Biochemist: The target is an HMA domain-containing protein from Melioribacter, with the sequence MNPSGLLFIQYNQEQIYIRKCYKAYKNGGIMQNKEFKIEGMSCHHCVMAVKKELSSLDLESAEVEIGKAVVSYDESKVTEEQIKSAIEEAGYKVVES

The starting binder is an antibody Fv: VH: EVQLQQSGPVLVKPGASVKISCKASGYDFKYYFLHWVRQSNGKSLEWIGRILAKSGRTSYKHNFKDKASLTVDKSSSTAYMELHSLTSEDSAVYYCARQHLDYWGQGTTLTVSS VL: QAVVTQESALTTSPGETVTLTCRSSTGAVGENLEANWVQEKPDHLFTGLIAGTSNRLPGVPARFSGSLIGDKAALTITGAQTEDEAIYFCALFSDDSFVFGGGTKLTVL

In silico complex, binder last:
């Protein structure tokens, strides 16, 4: 691919990204991205257990690692308390939202 | 300073039921699973099941599903395992262990003798 | 169903490095089948050492480490001490349940 073609591809990807952000803003409630600190996680299975419980919620995304979960969600579909409760159902204590 | 204190040894006849207790202290009891494990004749450990203190949700090994019933009393930070329809094959030392198997109770010896 | 296999016995000396292994008949140890290591000392004194295959639990001496060797879980004691004489159980976790190995009796002479 020549330099002009590469720049055109990068530009189009930015335009697609901008359109996706605009569509999310227009069609949804308030999208939240929040970090939940989690005590008691000491394994990859702990991460998978939290992911499993979170998968029952209608979330945009969930990034889980030892000690925390970063969750993107539409406030009109899922509450912060539902997310906290799902994490606790995996067997871990949420210490900050 | 996490402690799991189990009830004392039990001697019963075949067909009986028993309830073993596990009192927890030194940690936030309701947020963690408590596991139950047994050891027969110094052999390998067998996982029986687990219970989440907050919700009472349980998981059991398939062969223990009709043998064991796990409950909790959150107000006293105590977990219970009831064992049903006992046979001599159920004679073992029974343990509670906290999530990640990090802290264990001292064990409860169950002897089922005809 | 799964059979978890460990060495039945190992002998080491104070100061030596010893490695215990743990394998499953049904699959490789990894992200979907993680290992816990538990120490049993005389009079039924059980203590957890390792969770999640490699994560040392709080309060466990630094000489204990968990790792993968191929498809097996491994517990390594670097600089074994006489107090490490014990039985070591591997517990493999999947589907909300544990399956224990038969235990490895470690003798430190």
């Amino acid at each position: 691919m020549n330099p002009s073609g590469l720049l055109f591809i990068q530009y189009n990807q930015e335009q697609i990204y901008i359109r996706k952000c605009y569509k999310a803003y227009k069609n949804g409630g308030i999208m939240q991205n929040k970090e939940f600190k989690i005590e008691g996680m000491s394994c990859h299975h702990c991460v998978m257990a939290v992911k499993k419980e979170l998968s029952s919620l209608d979330l945009e995304s969930a990034e889980v690692e030892i000690g925390k979960a970063v969750v993107s969600y539409d406030e009109s579909k899922v509450t912060e308390e539902q997310i906290k409760s799902a994490i606790e159902e995996a067997g871990y204590k949420v210490v900050e939202s | 300073e996490v402690q799991l204190q189990q009830s004392g040894p039990v001697l019963v006849k075949p067909g009986a039921s028993v309830k073993i207790s596990c009192k927890a202290s030194g940690y936030d009891f309701k947020y963690y699973f408590l596991h139950w494990v047994r050891q027969s004749n110094g052999k390998s450990l067998e996982w029986i099941g687990r219970i989440l203190a907050k919700s009472g949700r349980t998981s059991y090994k398939h062969n223990f599903k009709d043998k064991a019933s796990l409950t909790v009393d959150k107000s006293s930070s105590t977990a219970y395992m009831e064992l049903h329809s006992l046979t001599s094959e159920d004679s073992a030392v029974y343990y509670c262990a906290r999530q990640h198997l990090d802290y264990w109770g001292q064990g409860t010896t169950l002897t089922v003798s005809s | 169903q799964a059979v978890v296999t460990q060495e039945s016995a190992l002998t080491t000396s104070p100061g030596e490095t010893v490695t215990l292994t743990c394998r499953s008949s049904t699959g490789a140890v990894g992200e979907n089948l993680e290992a816990n290591w538990v120490q049993e000392k005389p009079d039924h004194l059980f203590t957890g050492l390792i969770a999640g295959t490699s994560n040392r639990l709080p309060g466990v001496p630094a000489r204990f480490s968990g790792s993968l060797i191929g498809d097996k879980a491994a517990l390594t004691i670097t600089g074994a001490q006489t107090e490490d004489e014990a039985i070591y159980f591997c517990a493999l976790f999947s589907d909300d349940s544990f399956v224990f190995g038969g235990g490895t009796k470690l003798t430190v002479l």

Where does it sit?

Structural biologist: It spans the target's loop and helix around Gly40 to His45, the acidic helix residues Glu53, Glu88 and Glu89, and the loop from Gly91 to Lys93. All structures and binding effects here are predicted, not measured. Binder residues carry H: or L: for the heavy or light chain, each numbered sequentially; target residues have no prefix.

Biochemist: What do H:Ser55Ala and L:Glu34Thr together do to binding?

Structural biologist: Predicted binding becomes much weaker. H:Ser55 hydrogen-bonds to Glu89, and L:Glu34 to the backbone of His44 and His45. Alanine lacks the hydroxyl and threonine probably lacks the reach, but this candidate cannot be placed reliably.

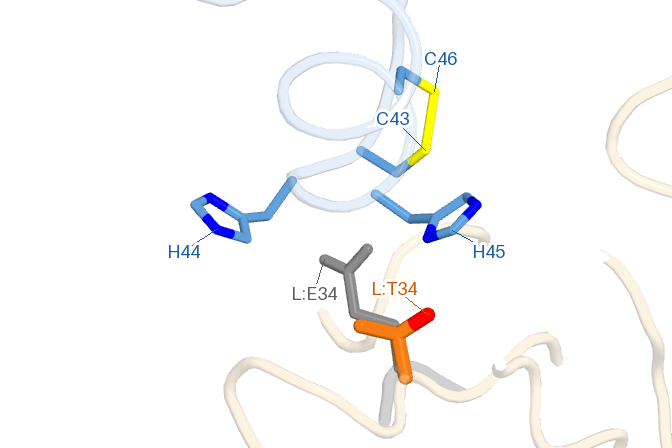
L:Glu34Thr is overlaid on the earlier pose near His44 and His45, with the old side chain gray, the new orange and the target blue. The close-ups each come from a single predicted structure, whose polar contacts are dashed; the discussion ignores those that don't recur across predictions.

Biochemist: Does binding survive H:Leu52Lys intact?

Structural biologist: No, it is predicted to weaken sharply, leaving the pose uncertain. This CDR-H2 leucine rests against Glu89. Despite the acid nearby, the position seems to need nonpolar packing more than positive charge.

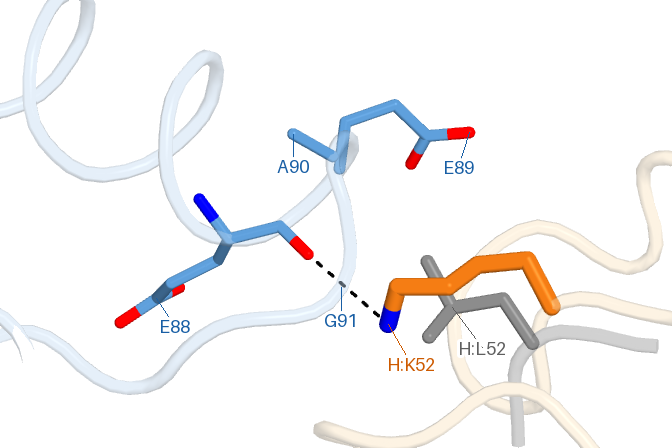
H:Leu52Lys is shown with Glu88 through Gly91.

Biochemist: Is the binder improved by L:Glu34Asp?

Structural biologist: It appears not; modelled binding worsens, with no dependable pose. Aspartate keeps the charge but is one carbon shorter, suggesting that reaching the His44 and His45 backbone matters.

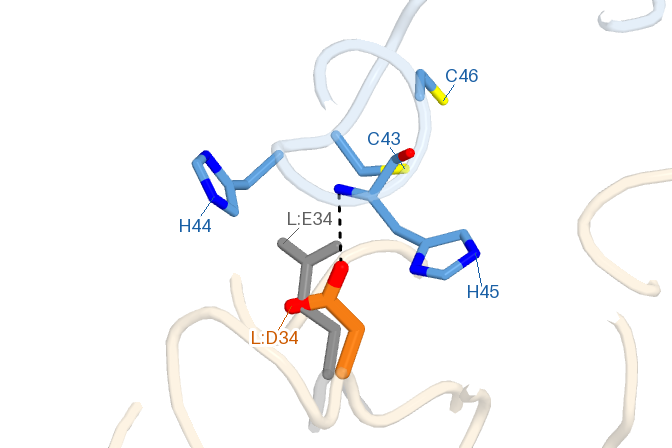
L:Glu34Asp is shown with Cys43 through Cys46.

Biochemist: Do H:Leu52Phe and H:Arg57Tyr undermine the running best?

Structural biologist: Yes, severely, in the prediction, and no clear pose emerges. H:Arg57 forms salt bridges with Glu53 and Glu89, which tyrosine cannot replace, while phenylalanine may crowd the leucine's place against Glu89. Either could be responsible.

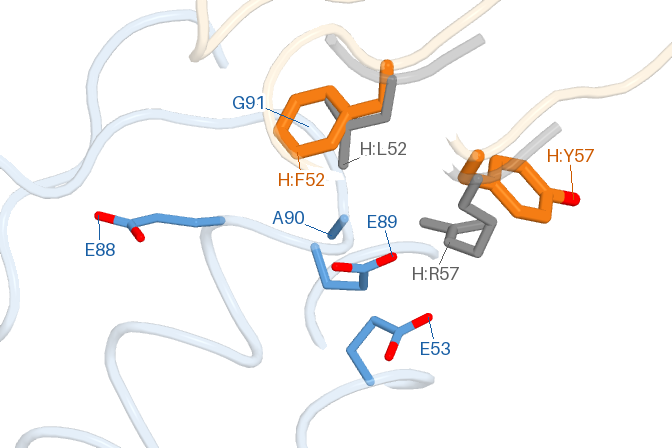
H:Leu52Phe and H:Arg57Tyr appear with Glu53 and Glu89.

Biochemist: What follows from H:Phe33Leu with H:Lys54Asn?

Structural biologist: Computed binding becomes far weaker. The phenylalanine lies against Gly91, and the lysine pairs with Glu88. The new contacts are unclear, but losing a flat ring and a complementary charge could each hurt.

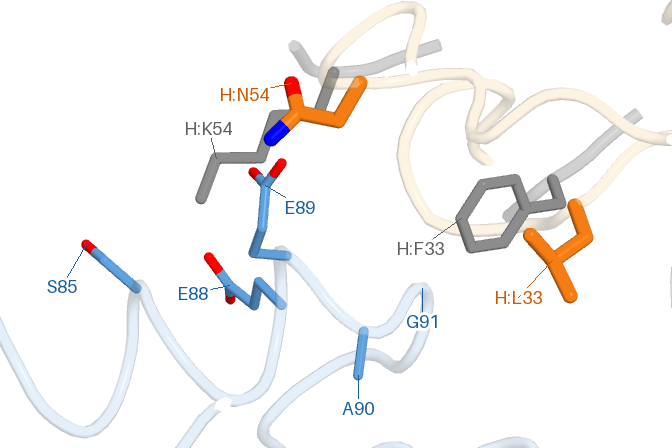
H:Phe33Leu and H:Lys54Asn appear with Glu88 and Gly91.

Biochemist: Does binding hold up under H:Tyr32Gly?

Structural biologist: Yes, and it is predicted to improve, making this the running best. The CDR-H1 tyrosine only grazes Gly40 and Gly91, whereas glycine makes a backbone-to-backbone hydrogen bond with Gly91, and H:Gln99 gives up its own bond there. Removing the ring may let the loop settle closer.

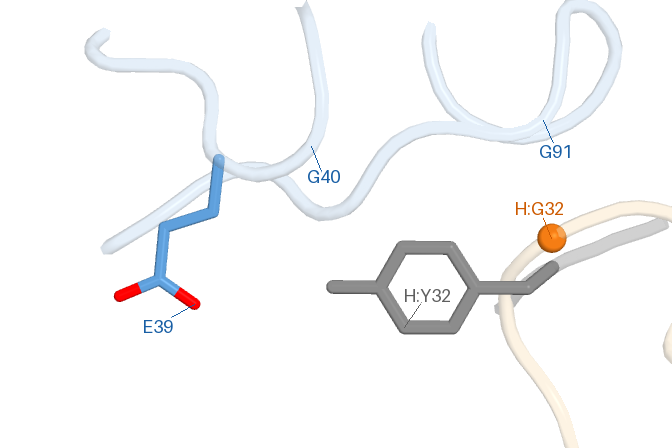
H:Tyr32Gly is shown with Glu39, Gly40 and Gly91.

Biochemist: Do L:Glu31Leu and L:Phe93His improve the binder?

Structural biologist: It appears so; predicted binding strengthens, and both carry forward. Before and after, L:31 rests against His44 and L:93 against His45. Leucine offers a more nonpolar surface and histidine a polar ring, but the unchanged contacts do not explain the gain.

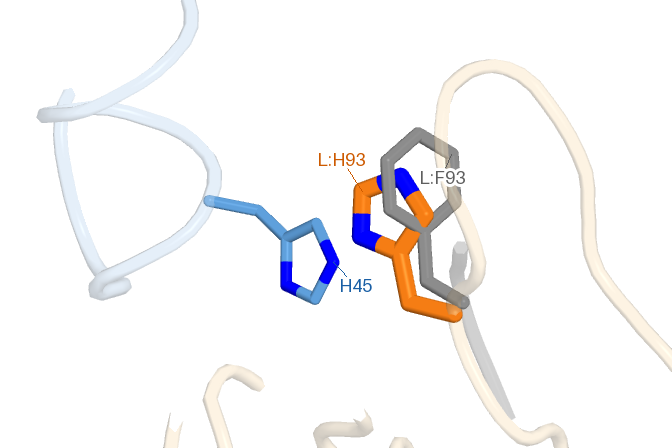
L:Phe93His is shown with His45.

Biochemist: Do H:Tyr31Lys and L:Asn32Glu undercut that interface?

Structural biologist: Yes, expected binding falls steeply, and the placement becomes unreliable. H:Tyr31 lies against Glu88 and Lys93, while L:Asn32 has no consistent contact, so the tyrosine seems the likelier loss.

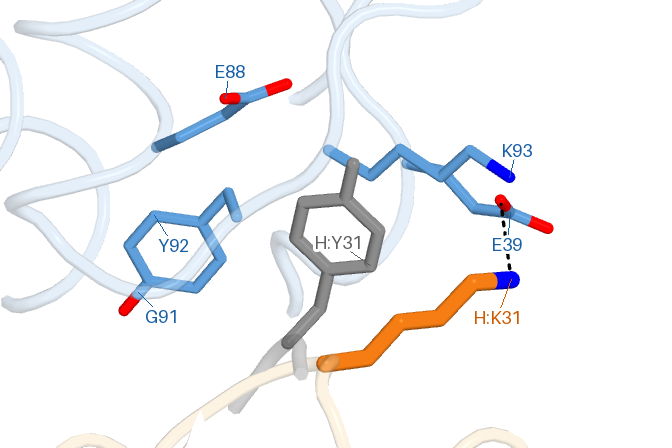
H:Tyr31Lys appears with Glu39, Glu88, Tyr92 and Lys93.

Biochemist: What consequence does H:Tyr31Lys have alone?

Structural biologist: Predicted binding again becomes much weaker, without a settled pose, so this substitution suffices. Lysine lacks the ring's broad surface and may be repelled by Lys93.

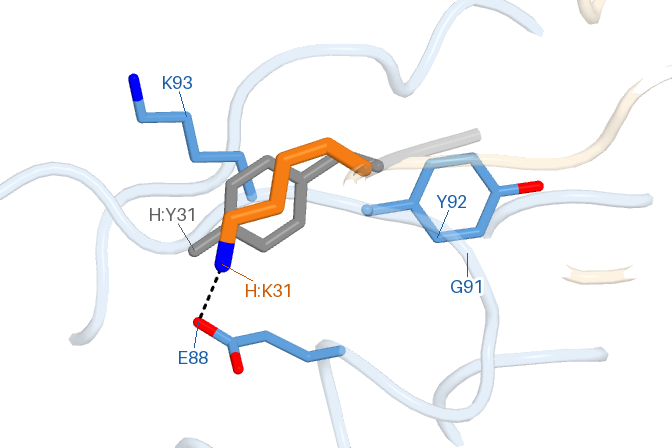
H:Tyr31Lys is shown with Glu88, Gly91, Tyr92 and Lys93.

Biochemist: Does binding survive H:Phe33Gln with L:Glu34Ser?

Structural biologist: No, it weakens greatly in the model, and the new contacts are unresolved. Glutamine removes the aromatic face over Gly91. Serine is probably too short to copy the glutamate's packing along Cys43 to His45 or its backbone bonds.

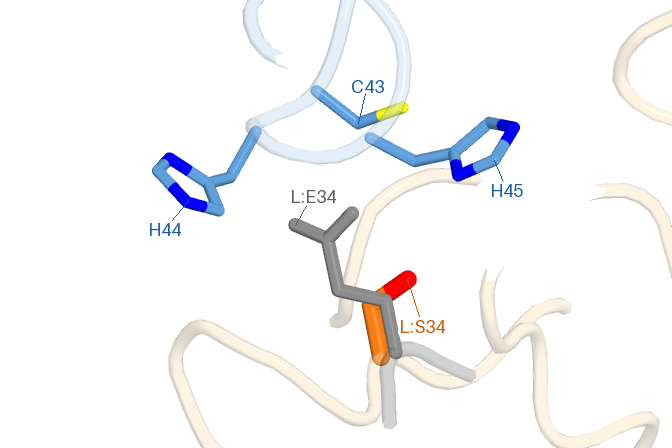
L:Glu34Ser appears with Cys43, His44 and His45.

Biochemist: Is L:Asn55Asp an improvement?

Structural biologist: Apparently not; computed binding worsens. The CDR-L2 asparagine hydrogen-bonds to the Ser42 backbone, while aspartate merely brushes Ser42 and Cys43. That suggests a need for the amide's hydrogen-bond donor. New packing of H:Phe33 against Ala90 and H:Leu52 against Gly91 does not compensate.

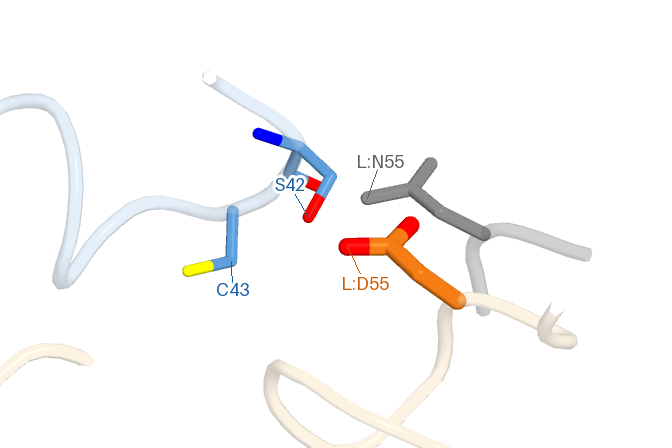
L:Asn55Asp is shown with Ser42 and Cys43.

Biochemist: Do H:Gly32Leu and H:His100Thr undermine what the running best does well?

Structural biologist: Yes, the predicted loss is large. Leucine gives up the backbone bond to Gly91. In CDR-H3, histidine hydrogen-bonds to Ser42 and the Gly40 backbone, whereas threonine makes no lasting contact. Both losses plausibly contribute.

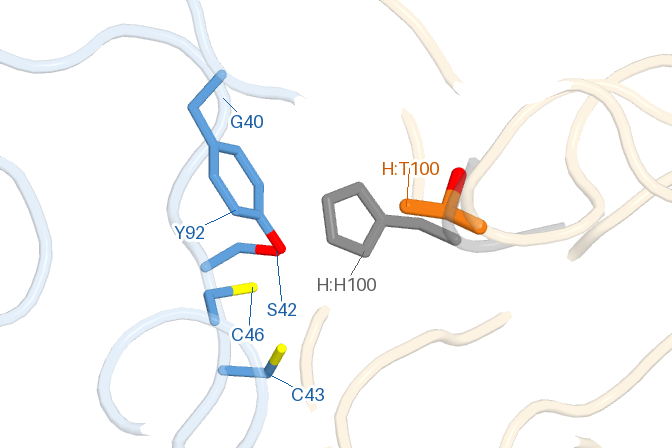
H:His100Thr appears with Gly40, Ser42 and Tyr92.

Biochemist: How do H:Leu52Ile and L:Glu34Trp affect binding?

Structural biologist: It is predicted to become far weaker, with no trustworthy pose. Tryptophan puts a bulky ring where the carboxylate meets the His44 and His45 backbone, and isoleucine's earlier branching may fit less well against Glu89.

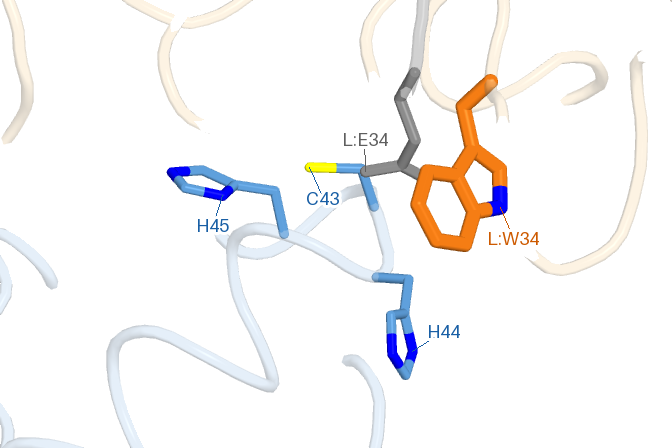
L:Glu34Trp is shown with Cys43, His44 and His45.

Biochemist: Does binding come through L:Gly52Asp and L:Asp95Leu intact?

Structural biologist: No, modelled binding drops sharply. Both positions go from slight contact to closer engagement: L:Asp52 bonds to Ser42 and meets Cys43, while L:Leu95 rests against His45 and bonds to it through its own backbone. However, H:Gly32, H:His100 and L:Glu34 lose their bonds to the backbone of Gly91, Gly40 and His44, respectively. The new side chains may push the binder out of register.

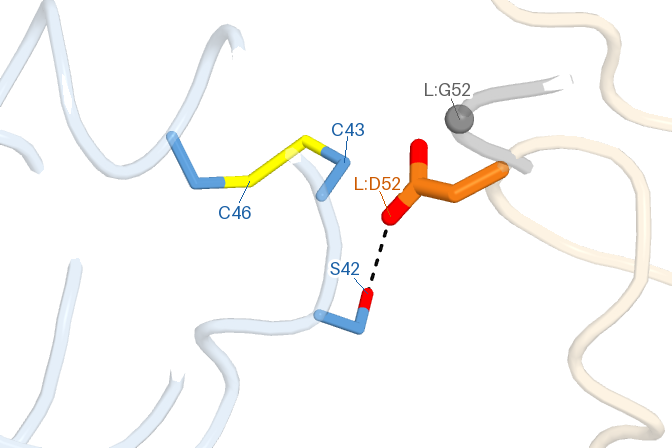
L:Gly52Asp appears with Ser42, Cys43 and Cys46.

Biochemist: Is the binder improved by L:Asn32Asp with the reversal L:His93Phe?

Structural biologist: It appears not; predicted binding is about the same, so the running best stays. L:Asp32 gains a bond from its backbone to His45, and either ring at L:93 sits against that histidine. H:Tyr31 adds a bond to Glu88 and H:His100 packs against Ser42, without evident net benefit.

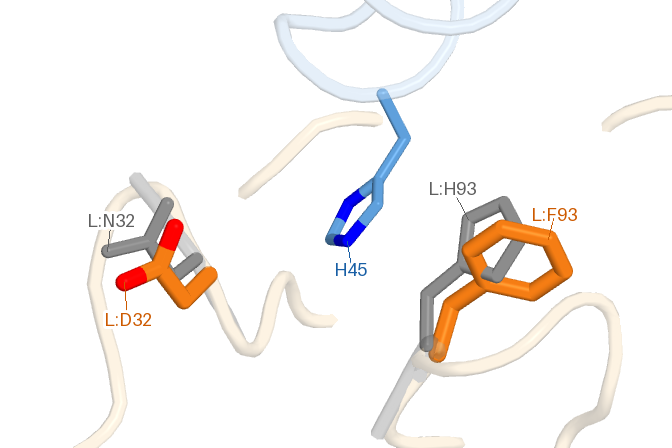
L:His93Phe and L:Asn32Asp are shown with His45.

Biochemist: Does L:Asn32Asp with H:Leu52Ile undermine the running best?

Structural biologist: Yes, computed binding weakens. Isoleucine only skims Glu89, where leucine packs, and L:Asp32 hardly reaches His45. The H:Asp28 salt bridge to Lys93 also disappears, though H:Tyr31 and H:His100 gain the same contacts as in the previous candidate. Poorer packing at H:52 is plausible but not isolated.

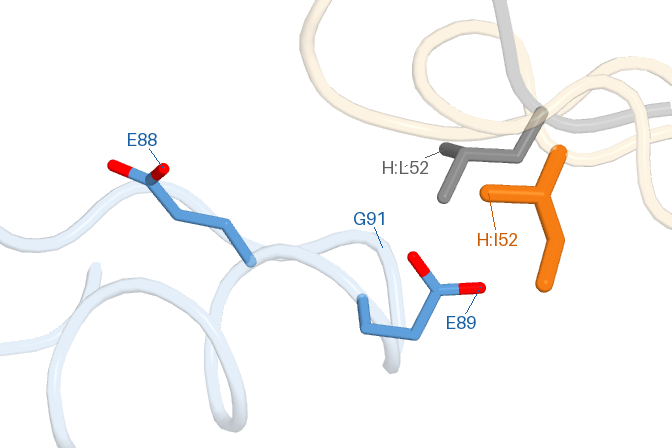
H:Leu52Ile appears with Glu88, Glu89 and Gly91.

Biochemist: What consequence do H:Lys54Arg and H:Gln99Glu have?

Structural biologist: Predicted binding becomes stronger, and both are kept. Lysine pairs with Glu88 alone; arginine bridges Glu88 and Glu89 and hydrogen-bonds to Ser85, probably helped by its broad charged head. H:Glu99 keeps glutamine's bond to Tyr92 and adds packing there. H:Leu52 also gains contact with Gly91, and H:His100 with Ser42. Neither substitution can take sole credit.

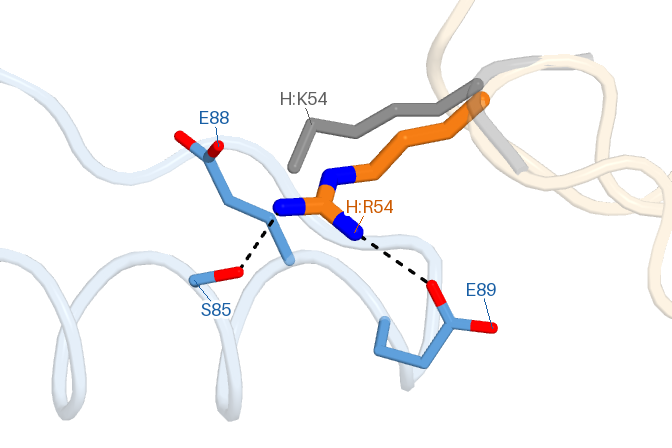
H:Lys54Arg is shown with Ser85, Glu88 and Glu89.

Biochemist: Which design is best overall?

Structural biologist: The one carrying H:Tyr32Gly, H:Lys54Arg, H:Gln99Glu, L:Glu31Leu and L:Phe93His, which is predicted to bind far better than the start: VH: EVQLQQSGPVLVKPGASVKISCKASGYDFKYGFLHWVRQSNGKSLEWIGRILARSGRTSYKHNFKDKASLTVDKSSSTAYMELHSLTSEDSAVYYCAREHLDYWGQGTTLTVSS VL: QAVVTQESALTTSPGETVTLTCRSSTGAVGLNLEANWVQEKPDHLFTGLIAGTSNRLPGVPARFSGSLIGDKAALTITGAQTEDEAIYFCALHSDDSFVFGGGTKLTVL

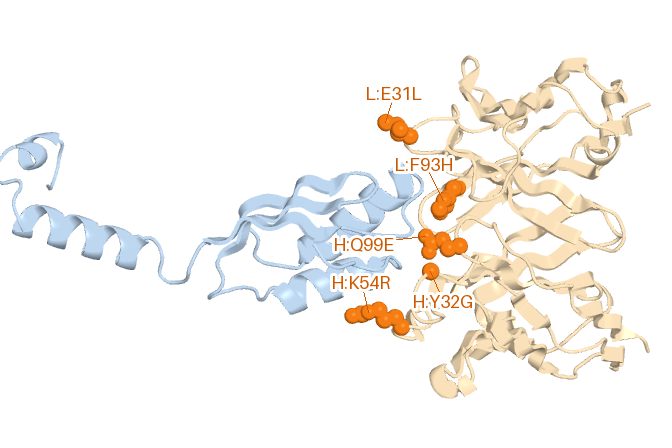
The final complex shows the target in pale blue, the binder in pale orange and the substituted side chains as orange spheres.

Biochemist: So what does this target want from a binder?

Structural biologist: The predictions favor arginines at H:54 and H:57 facing the acidic patch, with leucine at H:52 and a serine hydroxyl at H:55 meeting Glu89. Along Gly91 to Lys93, they favor aromatic rings at H:31 and H:33 flanking a glycine, and a hydrogen-bonding partner for Tyr92 at H:99. The backbone from Gly40 to His45 is held by H:His100, the amide of L:Asn55 and the long acidic side chain of L:Glu34, while L:Leu31 and a ring at L:93 cover the target's histidines.

They disfavor lysine at H:31 or H:52, shortening L:Glu34, turning L:Asn55 into aspartate, and adding local contacts at the expense of existing bonds to the target's backbone.